# An antibody Fv against the core-binding domain of XerC

The target is the core-binding domain of the tyrosine recombinase XerC from Chlamydia caviae: MISAFYAFLDYLKNIKTASPHTLRNYCIDLNSFKSFLEKQGELSPSSPICLLTKERKETELPFSLFTKDSVRLYVLELMQENKAKRTIKRRLSAIKSFSQYCI

The starting binder is an antibody Fv with a heavy and a light chain: VH: QVQLVQSGAEVKKPGSSVKVSCKASGYIFYLFHISWVRQAPGQGLEYLGIIDPKDGETNYNEKFKGRVTITADKSTSTAYMELSSLRSEDTAVYYCARGALLPSITGASIKVWGQGTMVTVSS VL: DVVMTQSPLSLPVTLGQPASISCRSSQSLLDSDGNNYLYWFQQRPGQSPRRLIYKASNRDSGVPDRFSGSGSGTDFTLKISRVEAEDVGVYYCMQSLQLPITFGQGTKLEIK

Folding the sequences together gives this model.
């Protein structure tokens, strides 16, 4: 799943020509979801996704953890952390766009 | 916040059964396994068994097979452990615990613990 | 069953000094995924166990950084760099690579 995150960000940069600000926001939002899945699956924490790094270390995050139910659990956690509704909506939108890219 | 709240202390006679409940909150119940572990007074931790609430798949420690039944009710987000044919050596604190998001009971972890339920078996 | 053996079983430590607890398994806990299915718990007097370390070396959030786990295969260590009064309790290692899940005997940490 980590390689898919990078592929999606490369697609946004090179094909969709997303601005640096838009790419940064996607990185922030996708890293939040990545960290959540790593925590819930008790995987070793990996480096944040960043297009500027020379090394894209691959401790693979299994796609089996990416389900509708894990996204619902993520939303529940964000609400329990008192995240603003607009922040939750933005993070879900980023996940939805990533999911659409992977199809 | 993830919480596991267990039923209250019980005093039982030898040969009877006990059923301990474990009510889960703060997460989606059927996505995580529930393990049961006991601790006799002054003793270490001992695994009883595990359940996947999604499909009801279980594994029991062979030491207790035939006496332990673990079930889950998705509608109430509650797991249960029943121990039959009670003996004095079954006197212990019984814990439920939850681990990581996993697709099977193999490789299950334990992280969040219930408060424990004291079961005293005496005549 | 995988036998988990802790040493020492009793560990008196001077406040502010380091402490080290060993855990050995009768079989390798290293899986083909590169992870060691080895966990460390702390049980303070009268409380439920609290997890400190998952998969041998990963500290749970909220666990002080004076706690560290190391080791691989059959030989694992929990270290406390500077023991504090709140660290009193019993420490357990656990493996979950194979069912049944099994625990070490426990190490009782006390302040001298």
């Amino acid at each position: 799943m980590i390689s898919a995150f990078y592929a999606f960000l490369d697609y946004l940069k090179n094909i969709k020509t997303a601005s640096p600000h838009t790419l940064r926001n996607y990185c922030i939002d996708l890293n939040s979801f990545k960290s959540f899945l790593e925590k819930q699956g008790e995987l070793s924490p990996s480096s944040p996704i960043c297009l500027l790094t020379k090394e894209r270390k691959e401790t693979e995050l299994p796609f089996s953890l990416f389900t509708k139910d894990s996204v619902r659990l993520y939303v529940l956690e964000l609400m329990q952390e008192n995240k603003a509704k607009r922040t939750i909506k933005r993070r879900l939108s980023a996940i939805k766009s990533f999911s659409q890219y992977c199809i | 916040q993830v919480q596991l709240v267990q039923s209250g202390a019980e005093v039982k006679k030898p040969g009877s059964s006990v059923k301990v409940s474990c009510k889960a909150s703060g997460y989606i119940f059927y996505l995580f396994h529930i393990s049961w572990v006991r601790q006799a007074p002054g003793q270490g931790l001992e695994y009883l068994g595990i359940i996947d609430p999604k499909d009801g798949e279980t594994n029991y420690n062979e030491k207790f097979k035939g006496r332990v039944t673990i079930t889950a009710d998705k509608s109430t987000s509650t797991a249960y452990m029943e121990l039959s044919s009670l003996r004095s050596e079954d006197t212990a604190v019984y814990y439920c615990a939850r681990g990581a998001l996993l697709p099977s009971i193999t490789g299950a972890s334990i992280k969040v613990w219930g408060q424990g339920t004291m079961v005293t078996v005496s005549s | 069953d995988v036998v988990m053996t802790q040493s020492p079983l009793s560990l008196p430590v001077t406040l502010g000094q380091p402490a080290s607890i060993s855990c050995r398994s009768s079989q390798s806990l290293l899986d083909s995924d590169g992870n060691n299915y080895l966990y460390w718990f702390q049980q303070r007097p009268g409380q439920s166990p609290r997890r400190l370390i998952y998969k041998a070396s990963n500290r749970d959030s909220g666990v002080p950084d004076r706690f560290s786990g190391s080791g691989s295969g059959t030989d694992f260590t929990l270290k406390i760099s500077r023991v504090e009064a709140e660290d009193v309790g019993v420490y357990y290692c656990m493996q979950s690579l194979q069912l049944p899940i099994t625990f070490g005997q426990g190490t009782k940490l006390e302040i001298k």

Residues are numbered sequentially along each chain, not by an antibody scheme. All structures and outcomes here are computational predictions, and none has been confirmed by experiment.

## The site

One part of the site is helical surface bearing target Asp69, Arg72 and Leu73. The binder's CDR-H1 loop covers it with heavy Ile28, Tyr30, Leu31 and Phe32, while heavy Gln1 and Gly26 make backbone hydrogen bonds to target Gln80.

The other part lies where a target helix ends at Gln40 and Gly41 and runs into a loop at Glu42. In CDR-H3, heavy Ala100 rests against this turn, and heavy Leu101 lies against target Gln40 and Leu65. Target Glu42 forms a salt bridge with light Arg51, hydrogen-bonds with heavy Ser109 and light Lys55, and touches light Tyr54.

Each variant is built on the current lead, the best design up to that point, and compared with it.

## Heavy L102Q and G107R

Once heavy L102Q and G107R are introduced, binding is expected to increase relative to the starting design. Neither CDR-H3 position holds a steady contact with the target before or after, so the contacts do not explain the gain, and neither swap can be credited alone. The variant becomes the current lead.

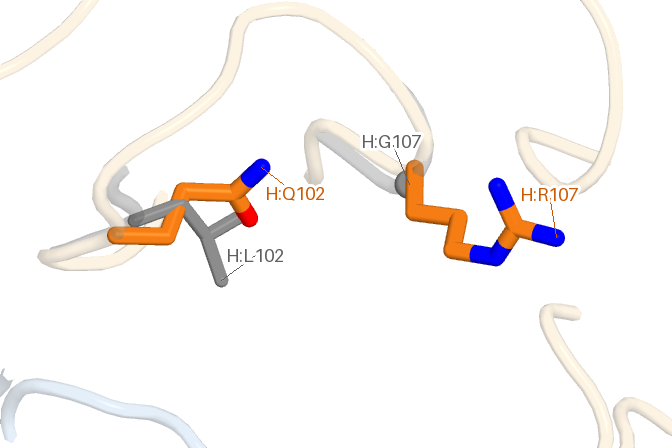
Heavy L102Q and G107R, with old side chains gray and new ones orange; target residues, blue in the close-ups, are too distant to appear here. Dashes in these pictures mark polar contacts in a single prediction; the text follows the consensus of the predictions, so the two can differ.

## Heavy Y30F and light L30V

There is reason to expect that heavy Y30F with light L30V makes binding weaker. Heavy Phe30 still lies against target Asp69 but lacks the hydroxyl that hydrogen-bonded to it, while light position 30 makes no lasting contact. The missing bond may contribute, but heavy Gly26 also loses its bond to target Gln80, and light Asp33 nears the like charge of target Glu60. Both swaps are dropped.

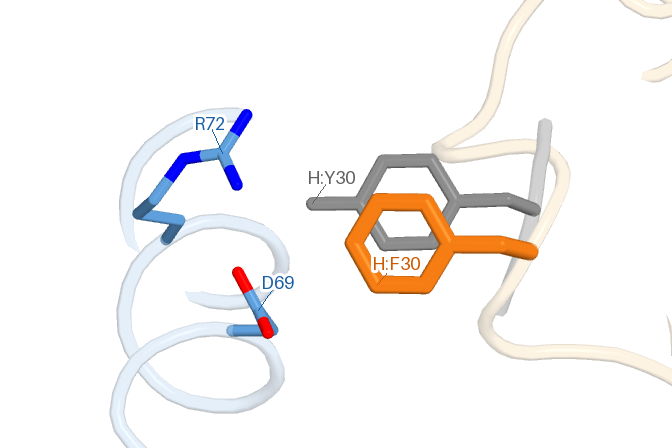
Heavy Y30F beside target Asp69 and Arg72.

## Light Y54L

With light Y54L in place, the modelled binder plausibly binds about as well as the current lead. Leucine at this framework position leans on target Glu42 as tyrosine does, suggesting that the contact needs no aromatic ring. The lead keeps tyrosine.

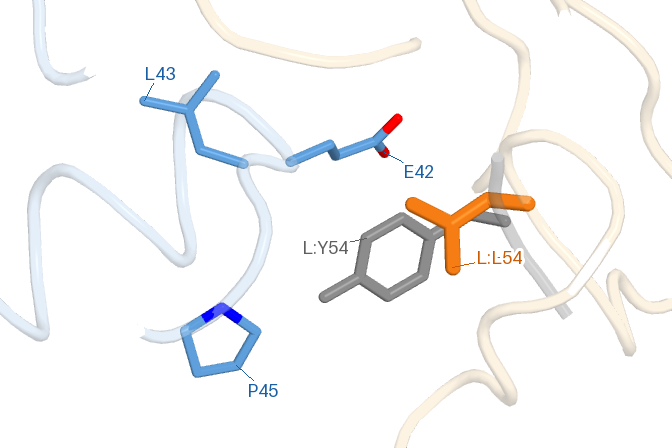
Light Y54L with target Glu42, Leu43 and Pro45.

## Heavy F32I and A100Y

For the variant with heavy F32I and A100Y, predicted affinity falls sharply. In the lead, heavy Phe32 meets target Leu73 and heavy Ala100 fits against target Gly41 and Glu42; the variant cannot be placed reliably on the target. Tyrosine may be too large for a space that suits a methyl group, though losing the phenylalanine ring could also matter. Neither swap is kept.

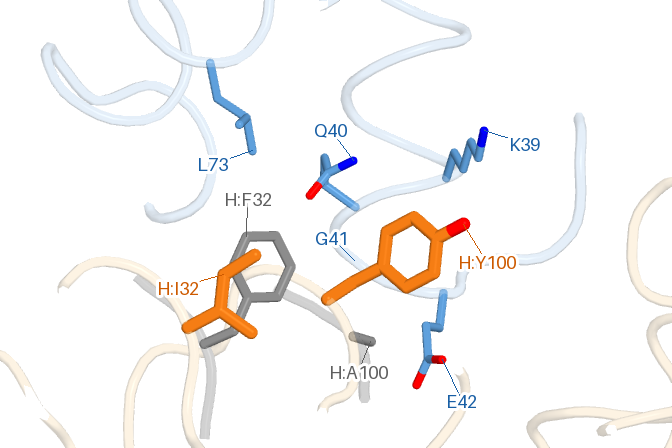
Heavy F32I and A100Y with target Gln40, Gly41, Glu42 and Leu73.

## Heavy L101F and K111R

With heavy L101F and K111R, the predicted association seems to deteriorate. Heavy Phe101 preserves leucine's contacts, including a backbone-to-backbone hydrogen bond with target Gln40, and also reaches target Ser70. However, neighbouring heavy Ala100 loses touch with target Gly41, perhaps because the rigid ring shifts the loop. Heavy position 111 only grazes target Glu42 either way, but its share cannot be separated. The lead is unchanged.

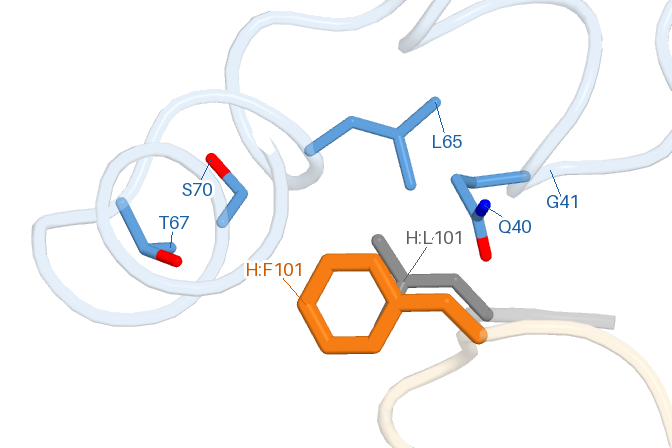
Heavy L101F among target Gln40, Gly41, Leu65, Thr67 and Ser70.

## Heavy A100D

Once heavy A100D is made, binding is expected to decrease. Alanine's contacts with target Gly41 and Glu42 vanish, aspartate finds no stable partner, and the binder adopts a different pose. A likely cause is repulsion between the new carboxylate and that of target Glu42. Alanine stays.

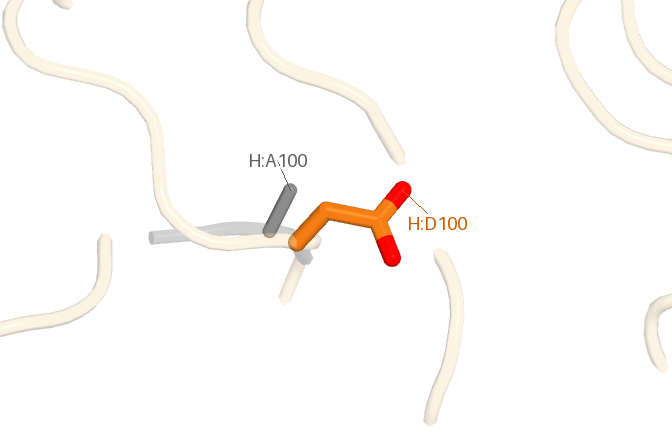
Heavy A100D, with the old binder laid onto the new pose and no target residue near enough to draw.

## Heavy Y30H

There is reason to expect that heavy Y30H makes binding slightly stronger. Histidine retains the hydrogen bond to target Asp69 with less packing against it. Heavy Leu31 gains contact with target Leu73 and heavy Gly26 loses its bond to target Gln80, but both shifts also occur in variants that bring no gain. The smaller polar ring may simply suit this acidic spot. This variant becomes the current lead.

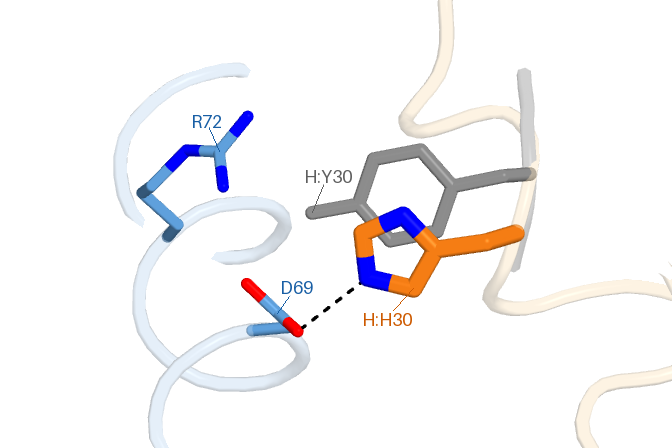
Heavy Y30H beside target Asp69 and Arg72.

## Light N35E

With light N35E in place, the modelled binder plausibly binds a little worse. Asparagine in CDR-L1 only brushes target Ser44. Glutamate hydrogen-bonds to that serine but brings negative charge close to target Glu60, and the repulsion may outweigh the new bond. The swap is set aside.

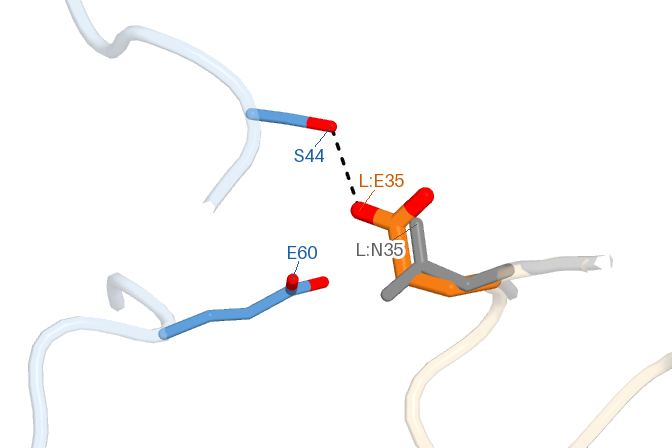
Light N35E with target Ser44 and Glu60.

## Light K55R

For the light K55R variant, predicted affinity falls. Arginine in CDR-L2 keeps lysine's hydrogen bond to the backbone of target Glu42 and adds contact with target Leu43. These contacts do not account for the loss, a reminder that a larger interface need not be a better one. Lysine remains.

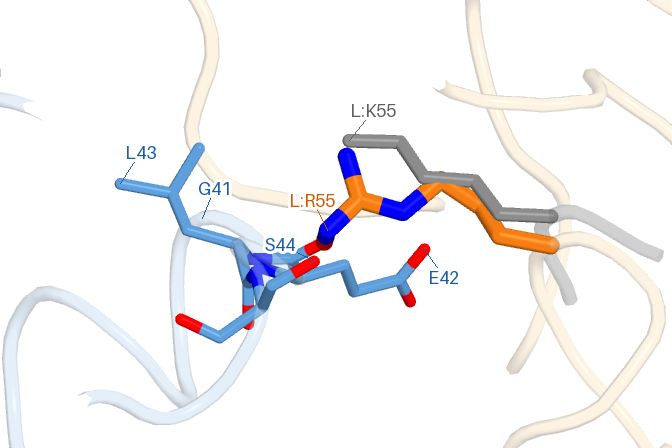
Light K55R along target Gly41, Glu42, Leu43 and Ser44.

## Heavy Y27M

With heavy Y27M, the computed association seems to weaken. Tyrosine makes only glancing contact with target Leu73, and methionine does the same with Leu73 and Leu76. The ring might help shape CDR-H1, but the contacts themselves give no explanation. The swap is not retained.

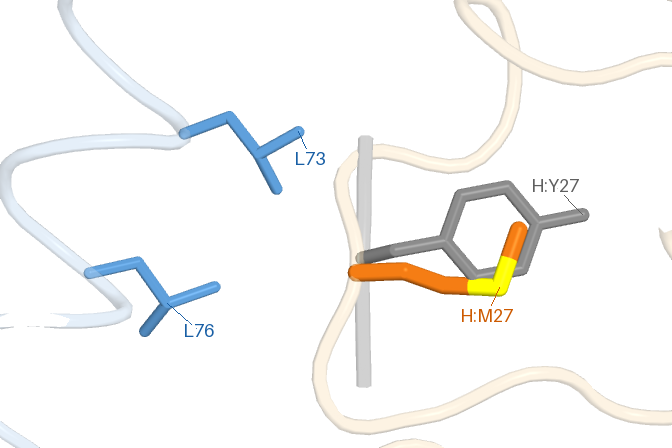
Heavy Y27M near target Leu73 and Leu76.

## Heavy S109R and light K55W

Once heavy S109R and light K55W are combined, binding is expected to decrease greatly. Both original residues hydrogen-bond to target Glu42, the lysine to its backbone, and no trustworthy arrangement emerges for the variant. Bulkier side chains may crowd the glutamate, although either swap could be responsible. Both are discarded.

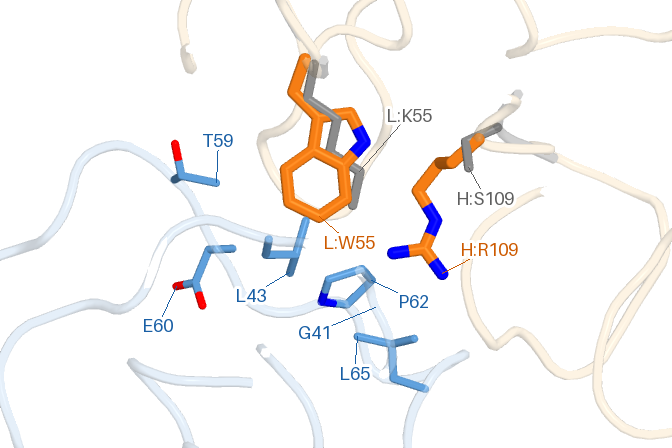
Heavy S109R and light K55W, with the old binder laid onto the new pose, near target Gly41, Leu43, Thr59, Glu60, Pro62 and Leu65.

## Heavy L101M

There is reason to expect that heavy L101M strengthens binding slightly. Methionine keeps the backbone bond to target Gln40, still nestles against Gln40 and Leu65, and extends to Ser70. Phenylalanine also reaches that serine, so the advantage more probably lies in a flexible, unbranched chain that fits without disturbing heavy Ala100. The variant becomes the current lead.

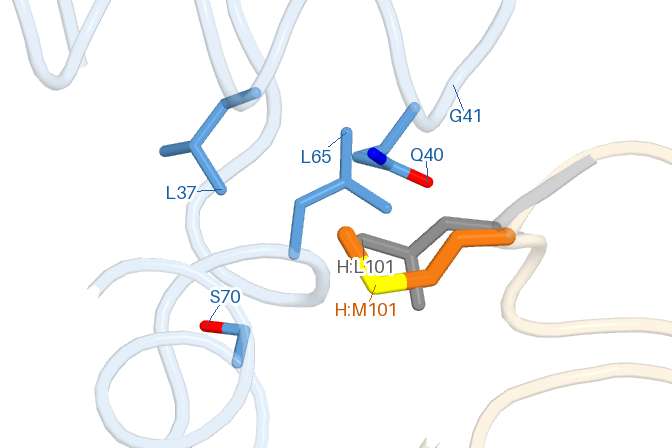
Heavy L101M among target Leu37, Gln40, Gly41, Leu65 and Ser70.

## Heavy Y27W and M101Y

With heavy Y27W and M101Y in place, the modelled binder plausibly binds far worse. In the lead, heavy Tyr27 skims target Leu73 and Leu76 while heavy Met101 fills the space by target Gln40 and Leu65. The variant has no dependable pose. A poor fit for rings at heavy position 101 would agree with the phenylalanine variant, but neither ring is tested alone. The lead stands.

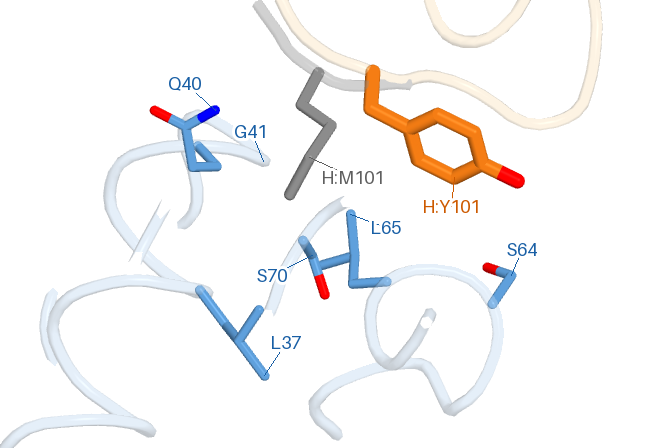
Heavy M101Y with target Leu37, Gln40, Ser64, Leu65 and Ser70.

## Heavy A100N and P103Y

For the variant with heavy A100N and P103Y, predicted affinity stays about level. Asparagine maintains alanine's contacts and adds a hydrogen bond to the backbone of target Gly41, while heavy position 103 stays at the fringe of target Ser64. Asparagine resembles aspartate in size, so its apparent tolerance supports charge as the trouble with A100D. Neither swap is carried forward.

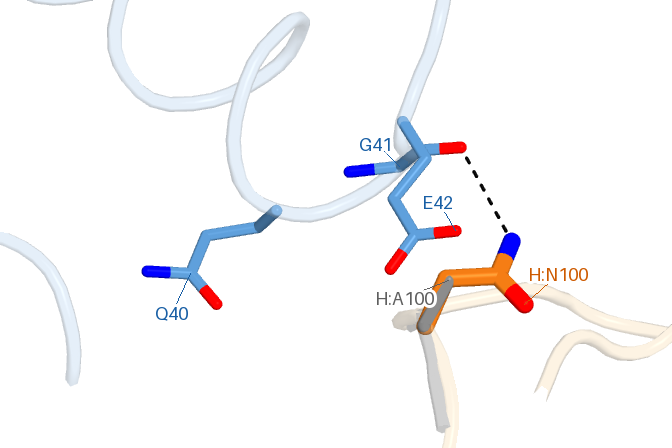
Heavy A100N against target Gln40, Gly41 and Glu42.

## Heavy I28L

With heavy I28L, the predicted association seems to hold. Leucine covers target Arg72 and Leu73 as isoleucine does, but gives up a contact with Asp69. Either aliphatic shape appears to serve, and the lead keeps isoleucine.

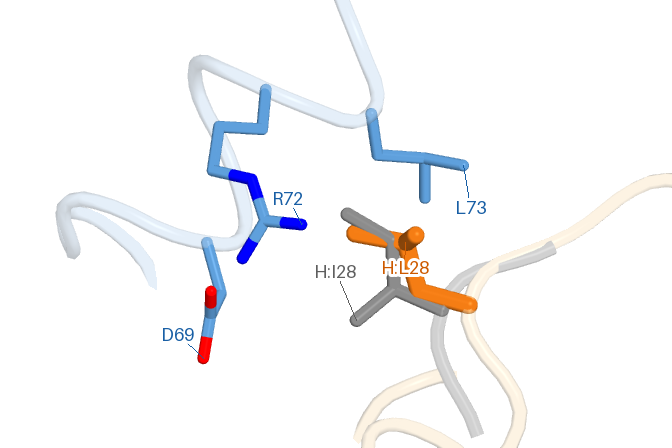
Heavy I28L with target Asp69, Arg72 and Leu73.

## Heavy M101V

Once heavy M101V is introduced, binding is expected to decrease steeply. Methionine spans target Gln40, Leu65 and So70, whereas with valine the binder finds no convincing placement. The short, beta-branched side chain probably cannot fill this space and may hinder the backbone bond to Gln40. Methionine is retained.

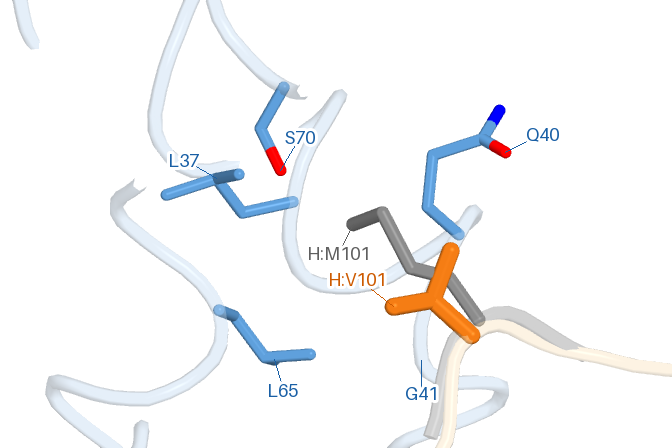
Heavy M101V with target Leu37, Gln40, Gly41, Leu65 and Ser70.

## Heavy H30N and light Y54K

There is reason to expect that heavy H30N with light Y54K leaves binding much the same. Asparagine loses histidine's hydrogen bond and scarcely reaches target Asp69, while lysine takes over tyrosine's contact with target Glu42. Either that bond is dispensable or something offsets it, such as positive charge near the glutamate or new contacts from heavy Ile28 and Leu31 to target Leu76 and Ser70, respectively. The lead is unchanged.

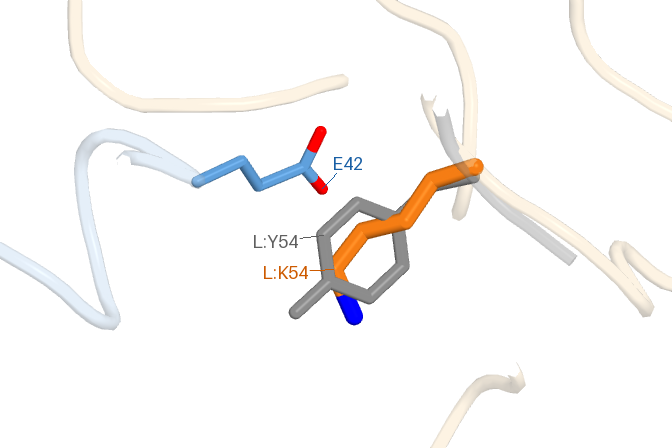
Light Y54K beside target Glu42.

## Heavy H33N and light L97T

With heavy H33N and light L97T in place, the modelled binder plausibly binds slightly better. These positions, in CDR-H1 and CDR-L3, have no persistent target contact in either form, so the contacts reveal neither the cause nor which swap matters. Both pass into the current lead.

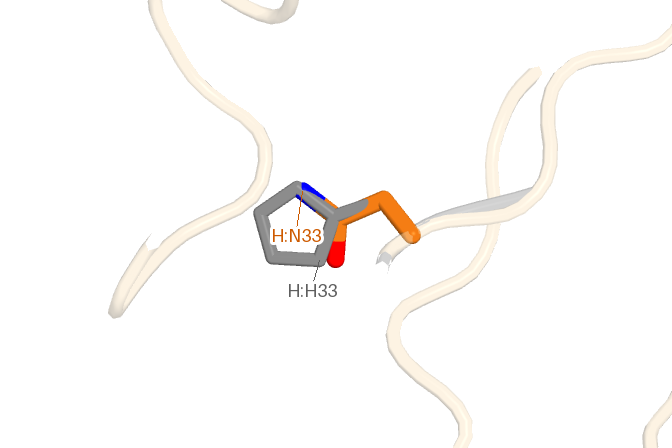
Heavy H33N, with no target residue close enough to draw.

## Heavy R98S

For the heavy R98S variant, predicted affinity falls a long way. Arginine only just reaches target Gln40, and serine makes no steady contact. So faint a contact hardly explains the drop; from the base of CDR-H3, arginine may instead support the loop's shape. The swap is rejected.

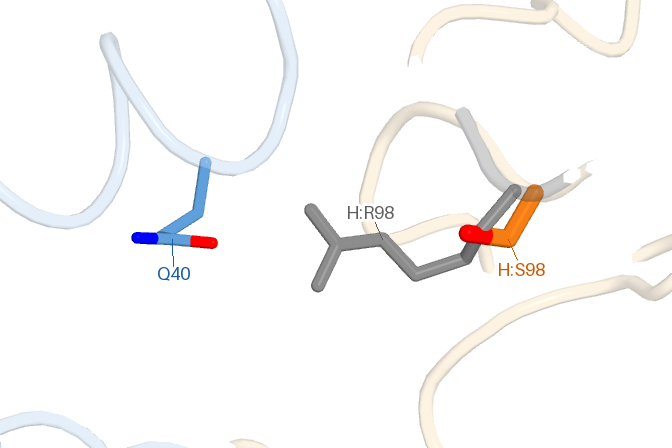
Heavy R98S near target Gln40.

## The resulting design

The best design overall carries heavy Y30H, H33N, L101M, L102Q and G107R together with light L97T. It is predicted to bind far better than the start, with moderate confidence in the modelled interface.

Its sequence is: VH: QVQLVQSGAEVKKPGSSVKVSCKASGYIFHLFNISWVRQAPGQGLEYLGIIDPKDGETNYNEKFKGRVTITADKSTSTAYMELSSLRSEDTAVYYCARGAMQPSITRASIKVWGQGTMVTVSS VL: DVVMTQSPLSLPVTLGQPASISCRSSQSLLDSDGNNYLYWFQQRPGQSPRRLIYKASNRDSGVPDRFSGSGSGTDFTLKISRVEAEDVGVYYCMQSTQLPITFGQGTKLEIK

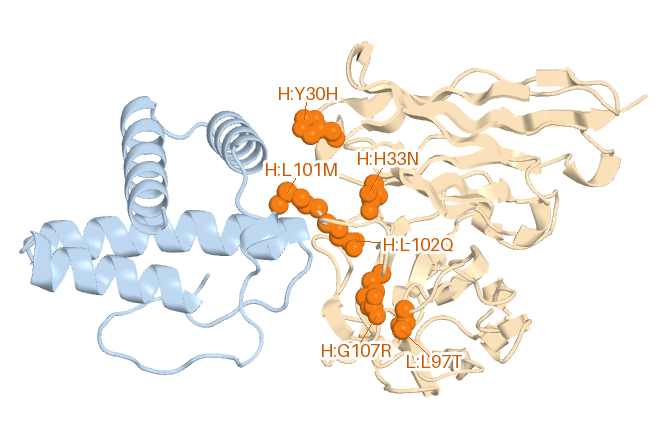
The whole final complex, with the target pale blue, the binder pale orange and side chains that differ from the start as orange spheres.

## What this target wants from a binder

The predictions favor a flexible hydrophobic side chain at heavy position 101, lying against target Leu65 and Ser70 while its backbone bonds to Gln40. Methionine is slightly preferred to leucine, valine fares far worse, and aromatic rings appear only in losing pairs. Next door, heavy position 100 suits a small neutral residue against target Gly41 and Glu42.

Around target Glu42, the favored arrangement retains heavy Ser109, light Arg51 and light Lys55, where even arginine is a poorer substitute for the lysine. Light position 54 is more permissive. Acidic side chains near target Glu42 or Glu60 are best avoided.

Over target Asp69, Arg72, Leu73 and Leu76, the best model keeps hydrophobic residues at heavy positions 28, 31 and 32, with histidine slightly preferred to tyrosine at heavy position 30. The predictions also favor preserving heavy Tyr27 and Arg98 despite their marginal contacts, and keeping the paired swaps that make no steady contact at all. An added contact or hydrogen bond does not by itself signal better predicted binding.